# Designing a minibinder for a surface-adhesin protein E-like domain

The target is a surface-adhesin protein E-like domain-containing protein from Pseudomonadota.

Target sequence: MKKLFLILLLSTVMFSSTLSAEWTKVNKDEDGNTNYIDFENIRKIDGYVYWWVLSDILKPTLQGHLSSKTYNQGDCKLFRIKYLSWVFYTEPMGAGIGDSGFPENPEWNSPPPGTIMENILKIVCSG

Starting binder sequence: GMNAKEAEPLIIILSAELEALLKKKAELGDDDSEDGKALNKAIRKVKNALITTQIDYLWLKKVS

In silico complex, binder last:
Amino acid sequence: MKKLFLILLLSTVMFSSTLSAEWTKVNKDEDGNTNYIDFENIRKIDGYVYWWVLSDILKPTLQGHLSSKTYNQGDCKLFRIKYLSWVFYTEPMGAGIGDSGFPENPEWNSPPPGTIMENILKIVCSG
Amino acid sequence: GMNAKEAEPLIIILSAELEALLKKKAELGDDDSEDGKALNKAIRKVKNALITTQIDYLWLKKVS
């Protein structure tokens, strides 16, 4: 009984840790799209920052998507961002059918002033 | 770099190209043929270009 109870407790904790993303709204664009960051999962590795962005898309894409998640790499010294992978979803908040991918040759992007890209990179680089 | 205005016509063109390739794949029905392998490669390339452009479109918009 005691060993089984400990196994169930460990499974519950691990399951909760892997399923919980805490999406914090960080901005809204001129078209009413809303962007979120999972601050609990921002990672700093070898002078780069890594994080997830969730975007709720008000008007569906031509492919019928209503949200996306992107995994990003940031260089806070050069102030550049690189998209590493993405998933686009048929429902808001990363729900529904996901369509995932990644670039074969990811490229650095320098954010133009006043854009969502600039705002997001400022936020993750300030932490 | 590209701005959000420049991304929109590319999304339209790439979406049409992806739709055409997916139609050809459905008509072929054999992923293991040389034609099927070539279609899958073309689909992957167009889809990657489309999705990268879609992300740029979303992220190049102005903060409200």

All structures and binding effects described here are computed, and none has been measured.

## 1. What does S64N do at the binder's C-terminus?

S64N is predicted to leave the stability of the complex about the same, so the starting sequence remains the working design. Like serine, the binder's Asn64 rests against target Asp29 and forms a backbone hydrogen bond with Lys28, an interaction that needs no particular side chain.

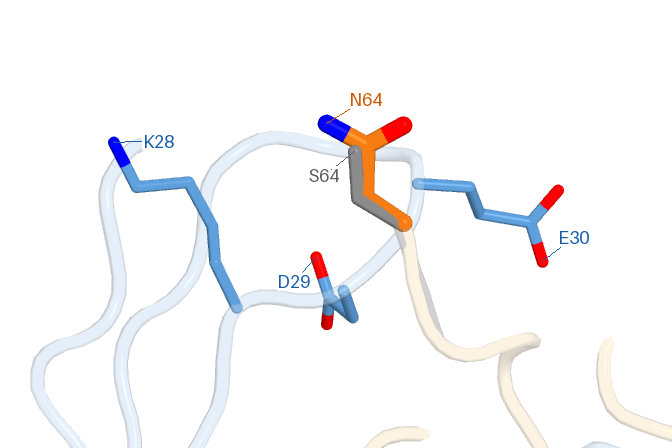
S64N beside target Lys28, Asp29 and Glu30, with the old side chain gray, the new one orange and target residues blue. The close-ups each come from a single predicted structure, whose polar contacts are dashed; the text counts only contacts that most of the models share.

## 2. How does the binder respond to I12E+Q54N+K61R?

This combination is predicted to destabilize the complex greatly and is dropped. In the binder's first helix, Glu12 puts a charge against the target's hydrophobic Leu62, which isoleucine only grazed. In the second, the shorter Asn54 trades target Thr61 for a hydrogen bond to Gln63. Binder Arg61 adds a salt bridge to target Asp29, while binder Lys47 loses its bridge to Asp99. The misplaced charge may be costly, but no substitution can be singled out.

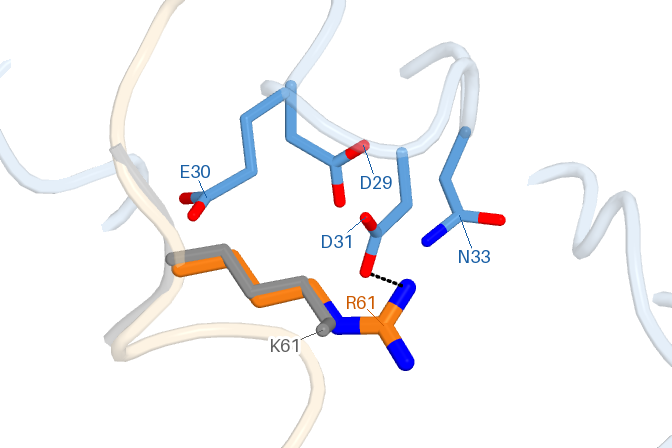
K61R with target Asp29, Glu30, Asp31 and Asn33.

## 3. What comes of A38D+D56Q+W59F?

Predicted stability hardly moves, and the working design stands. Binder position 38 has no lasting target contact either way, and Gln56 touches target Tyr83 without aspartate's hydrogen bond. Binder Phe59 loses target Asn72 and Ile120 but still sits among Val53, Ile81, Tyr83 and Met117, suggesting that a smaller aromatic ring can serve this largely hydrophobic pocket.

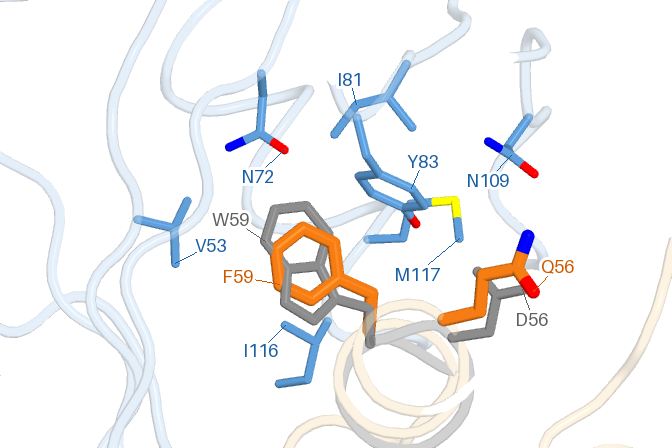
W59F and D56Q near target Val53, Ile81, Tyr83 and Met117.

## 4. What is the effect of R44N in the second helix?

R44N is predicted to be roughly neutral and is not kept. The binder's Arg44 formed a salt bridge with target Glu104, whereas asparagine finds no regular partner. That bridge seems dispensable, though new contacts, including binder Thr52 with target Tyr83, may offset its loss.

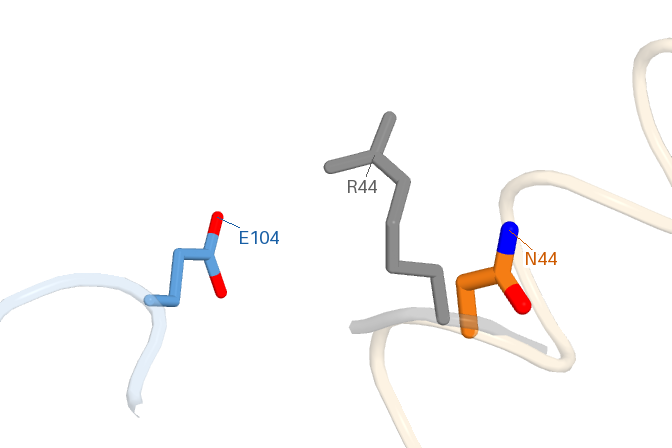
R44N and target Glu104.

## 5. Where does I12W+L58Q+V63H lead?

A large destabilization is predicted, and the variant is discarded. The binder's Ile12 lay near target Leu62, its Leu58 against Ile57, and its Val63 against Ile116 and Asn119. Bulkier or more polar replacements could disturb these sites, but the variant cannot be placed reliably on the target, so contacts cannot explain the result.

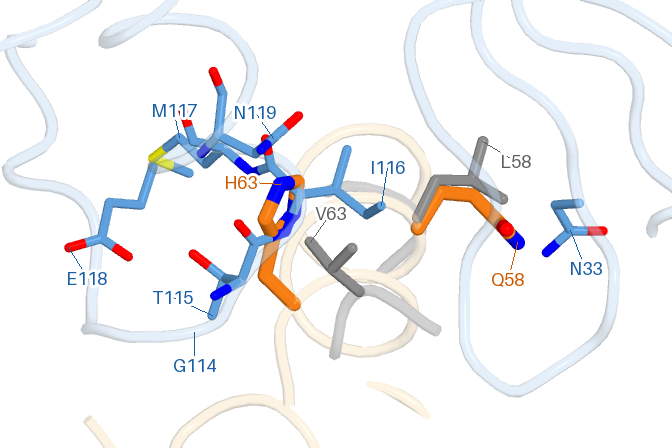
V63H and L58Q laid onto the earlier design's pose, with target Asn33, Ile116 and Asn119.

## 6. What happens with S64A?

The complex is predicted to be about as stable with S64A, which is not adopted. The binder's Ala64 retains the backbone bond to target Lys28 and the contact with Asp29, so serine's hydroxyl appears unnecessary.

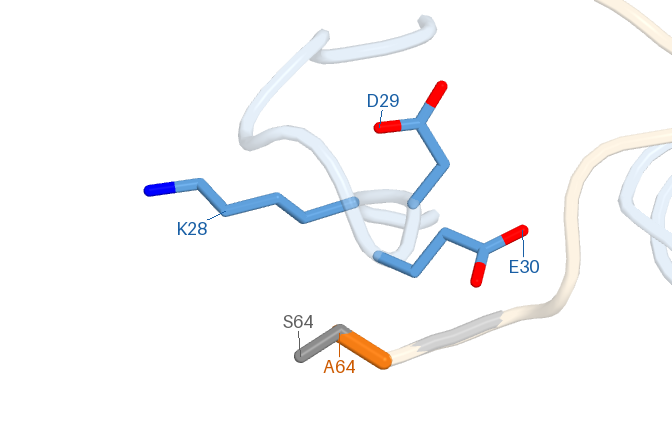
S64A beside target Lys28, Asp29 and Glu30.

## 7. How does L58M+W59S+K61I fare?

These substitutions are predicted to destabilize the complex and are set aside. Binder Met58 still meets target Ile57. Binder Ser59 hydrogen-bonds to target Tyr83 but no longer reaches Val53, Asn72, Ile81 or Ile120, and binder Ile61 cannot form lysine's salt bridge to Asp31. An emptied pocket and a lost charge beside an acidic loop are both plausible causes.

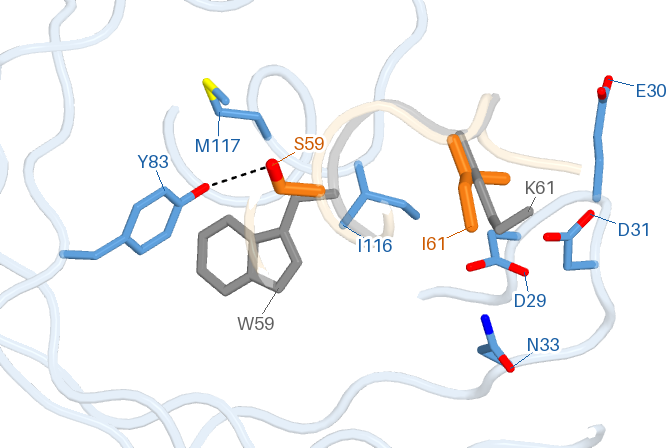
W59S and K61I with target Asp29, Glu30, Asp31, Tyr83 and Met117.

## 8. What does I51Y do in the second helix?

I51Y is predicted to stabilize the complex, and this variant becomes the working design. The binder's Ile51 lay against target Trp86 and Phe88. Tyrosine keeps both, extends to His65 and Asp99, and hydrogen-bonds to Asp99. It probably suits the site because its ring covers an aromatic surface while its hydroxyl reaches a carboxylate at the edge. The gain comes despite the loss of binder Arg44's salt bridge.

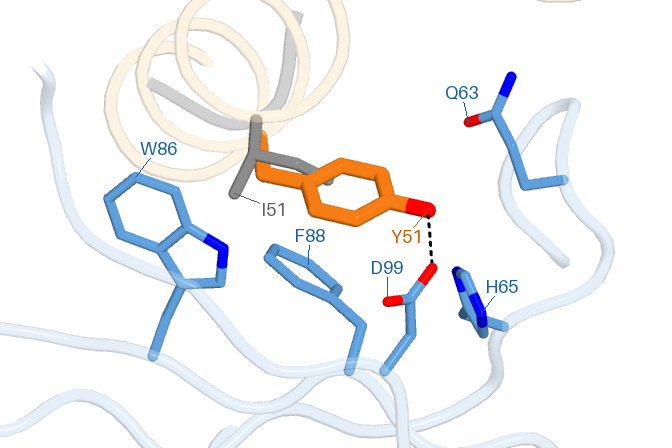
I51Y among target His65, Trp86, Phe88 and Asp99.

## 9. What follows from D56N+Y57V+W59F?

No real change in stability is predicted, so none of these is carried forward. Binder Asn56 preserves the hydrogen bond to target Tyr83, which evidently needs no charge, and Val57 gives up only a faint contact with target Asp31. Binder Phe59 again touches less than tryptophan but occupies the heart of the pocket.

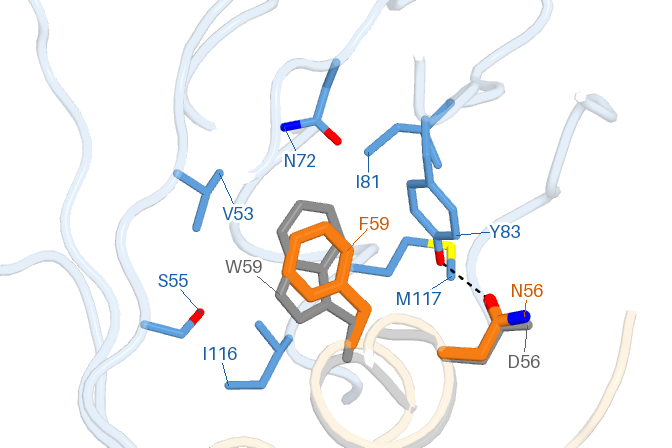
W59F and D56N near target Val53, Ile81, Tyr83 and Met117.

## 10. How does N48T+W59F+L60T affect the complex?

Together these are predicted to stabilize it, and they join I51Y in the working design. Binder Thr48 stays against target Trp86, exchanging hydrogen bonds with Phe102 and Glu104 for contact with Pro103. Binder Phe59 holds the pocket, while Thr60 keeps target Pro112 and releases Met117.

Elsewhere, the binder's Gly1 gains a hydrogen bond to target Asn109, its Tyr57 a hydrogen bond to Asp31, and its Lys61 a salt bridge to Glu30. The smaller side chains may let the binder settle more favorably, but the credit belongs to the combination.

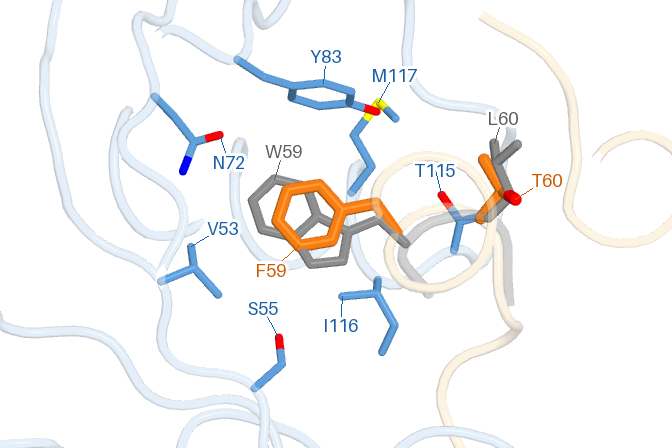
W59F and L60T with target Val53, Tyr83, Ile116 and Met117.

## 11. What does K47I bring about?

K47I is predicted to destabilize the complex, so lysine stays. The binder's Lys47 formed a salt bridge with target Asp99, whereas isoleucine merely brushes Trp86. Binder Tyr51 also loses its hold on Asp99, suggesting that lysine both pairs with the charge and supports the neighboring hydrogen bond.

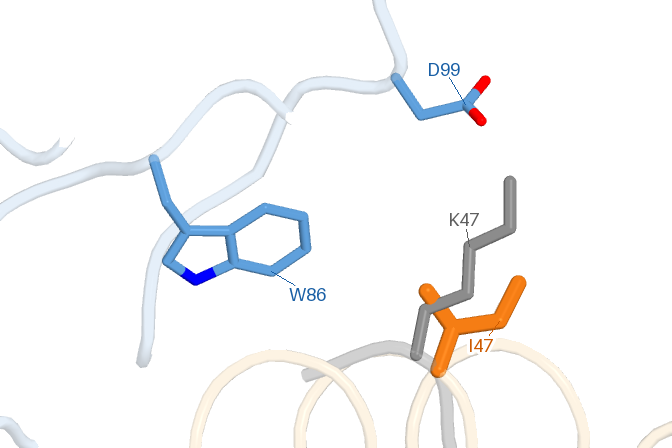
K47I with target Trp86 and Asp99.

## 12. What is the result of Q54N+F59I+K62S?

The prediction is a destabilized complex, and the working design is unchanged. Binder Asn54 again swaps target Thr61 for Gln63, and Ser62 loses lysine's hydrogen bond to the backbone of target Pro113. Binder Ile59 loses target Val53, Thr70 and Ile81. Hydrophobicity without a ring's reach may be insufficient here, although the substitutions are not separated.

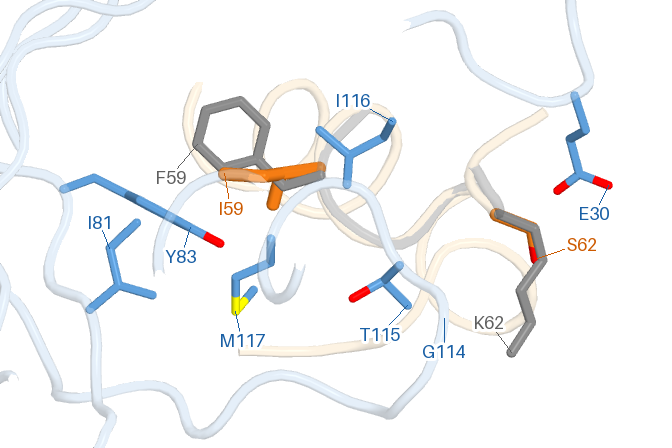
F59I and K62S near target Glu30, Ile81, Tyr83 and Met117.

## 13. How does Y51F+Q54R+D56V turn out?

This trial is predicted to destabilize the complex and goes no further. Binder Phe51 keeps tyrosine's packing but cannot hydrogen-bond to target Asp99. Binder Val56 loses the hydrogen bond to target Tyr83, while Arg54 retains Thr61 and Phe88. Since trial 3 tolerated losing the Tyr83 bond, the missing hydroxyl or the added charge seems more suspect.

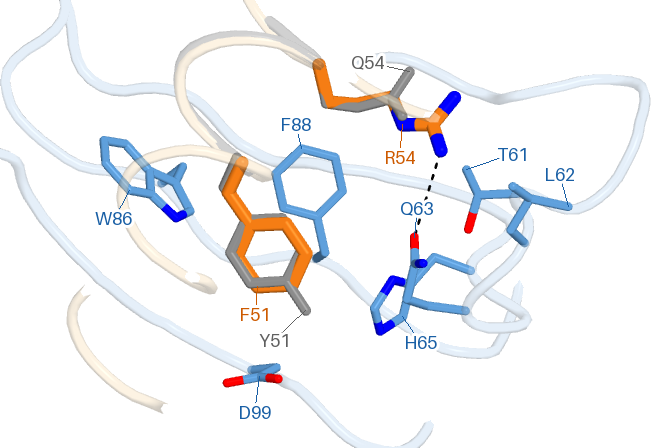
Y51F and Q54R with target Thr61, His65, Trp86, Phe88 and Asp99.

## 14. What does K62S do alone?

K62S is predicted to make little difference and is not retained. Binder Ser62 loses the bond to target Pro113 but keeps the backbone-mediated bonds to Glu30. The setback in trial 12 therefore probably arose from Q54N, F59I or both.

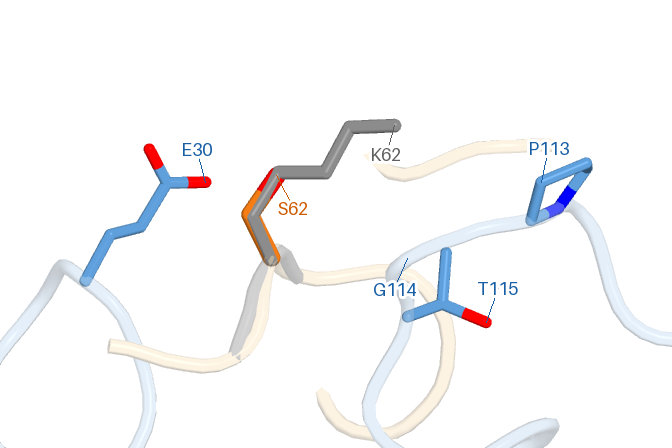
K62S with target Glu30, Pro113, Gly114 and Thr115.

## 15. What happens with S64D?

Predicted stability stays level, and serine remains. Even with a negative charge beside target Asp29, the binder's Asp64 keeps that contact and the backbone bond to Lys28.

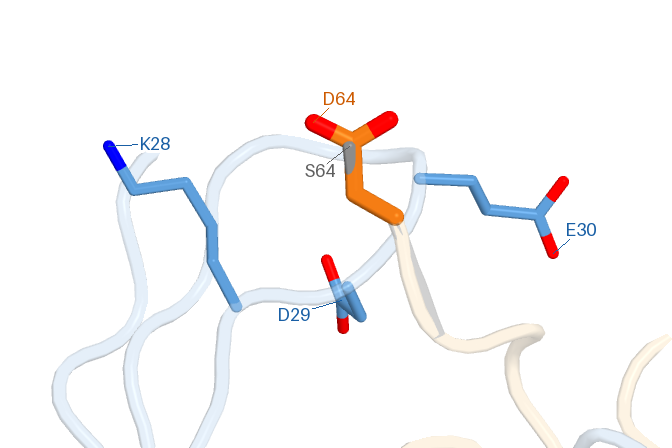
S64D beside target Lys28, Asp29 and Glu30.

## 16. How does V63Q play out in the binder's tail?

V63Q is predicted neither to stabilize nor to destabilize the complex appreciably, so valine stays. Binder Gln63 leaves target Thr115 and Ile116, picks up Asn27, and keeps Asn119 and the backbone bond to Gly114. Here too, the main chain seems to matter most.

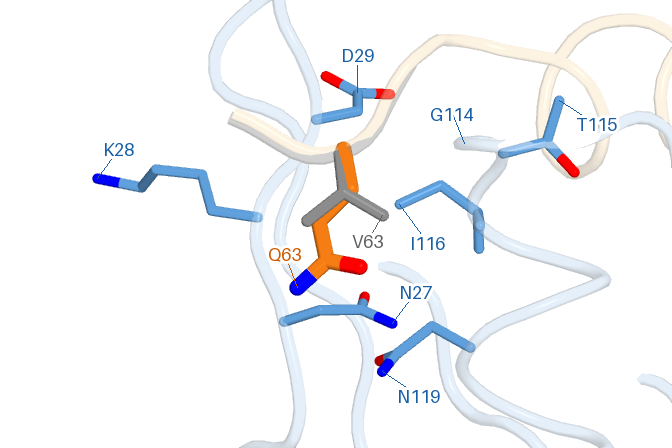
V63Q among target Asn27, Gly114, Thr115, Ile116 and Asn119.

## 17. What comes of G1F+Q54F+F59V?

The set is predicted to destabilize the complex and is left behind. Binder Phe1 adds contacts with target Asn109, Ser110 and Pro112, and Phe54 keeps glutamine's partners. Binder Val59, however, loses target Val53, Thr70, Ile81 and Tyr83. An underfilled pocket is a likely cause, in line with serine and isoleucine there, though none was tested alone.

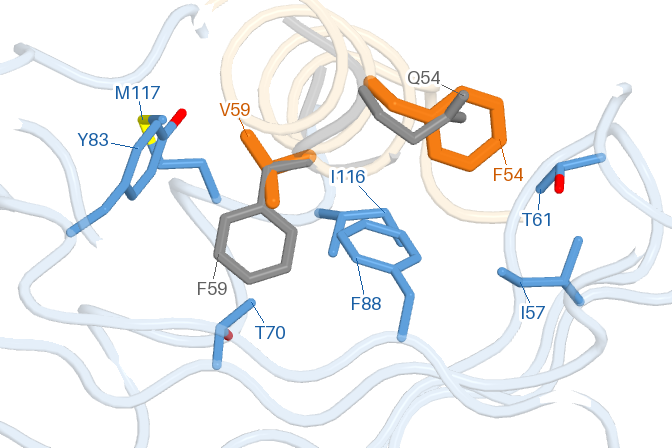
F59V and Q54F with target Thr61, Thr70, Tyr83, Phe88 and Met117.

## 18. What is the effect of L58Y?

With L58Y, predicted stability is much the same, and leucine is kept. Binder Tyr58 holds target Ile57 and adds Thr61, but binder Gln54 loses Thr61, and binder Tyr57 and Lys61 lose their bonds to Asp31 and Glu30, respectively. The gains and losses may cancel.

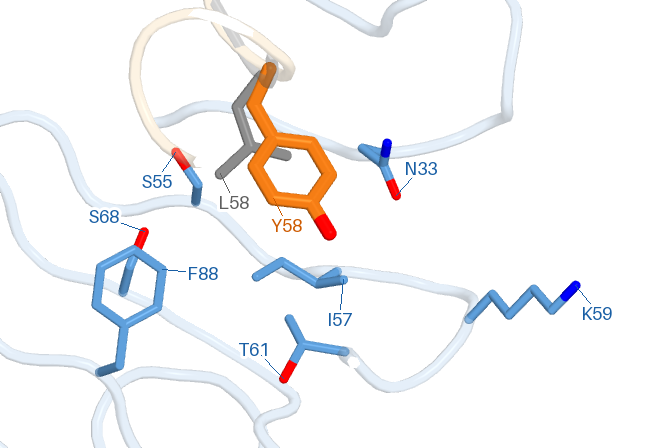
L58Y near target Ile57, Thr61 and Phe88.

## The final design and what the target favors

The best design comes from trial 10 and carries N48T+I51Y+W59F+L60T. It is predicted to form a far more stable complex than the starting binder, with a confidently modelled interface.

Final binder sequence: GMNAKEAEPLIIILSAELEALLKKKAELGDDDSEDGKALNKAIRKVKTALYTTQIDYLFTKKVS

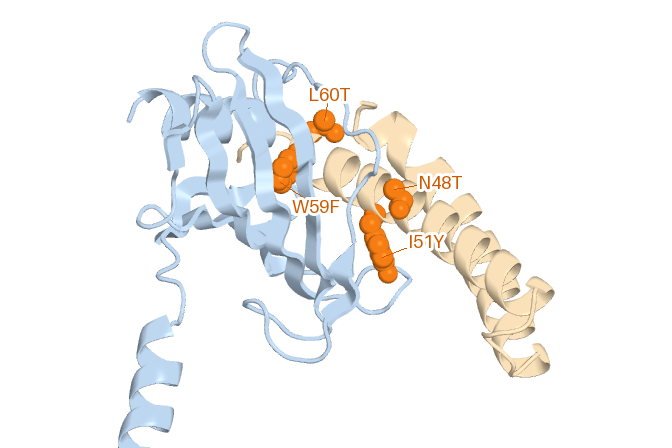
The final complex, with the target pale blue, the binder pale orange and the side chains that differ from the start as orange spheres.

The predictions favor aromatic side chains at two sites on the binder's second helix. Tyr51 covers target Trp86 and Phe88 and bonds to Asp99, which also pairs with binder Lys47. Phenylalanine or tryptophan at binder position 59 fills the pocket around target Val53, Ile81, Tyr83 and Met117. Between them, binder Ile55 supplies hydrophobic packing, though it was never varied. Threonines at binder positions 48 and 60 are favored in combination with Phe59.

In the binder's tail, Lys61 complements the target's acidic Asp29–Asp31 loop. Binder positions 62 to 64 appear to attach mainly through their backbone and accept the single substitutions tried, as do positions 44 and 58.

The predictions argue against removing the charge at binder position 47 and, less directly, against a small or nonaromatic residue at 59 or losing the hydroxyl at 51. Every variant that replaced binder Ile12, Gln54 or Lys61 was also predicted to be less stable. Those substitutions always came with others, so keeping these residues is a precaution rather than a proven requirement.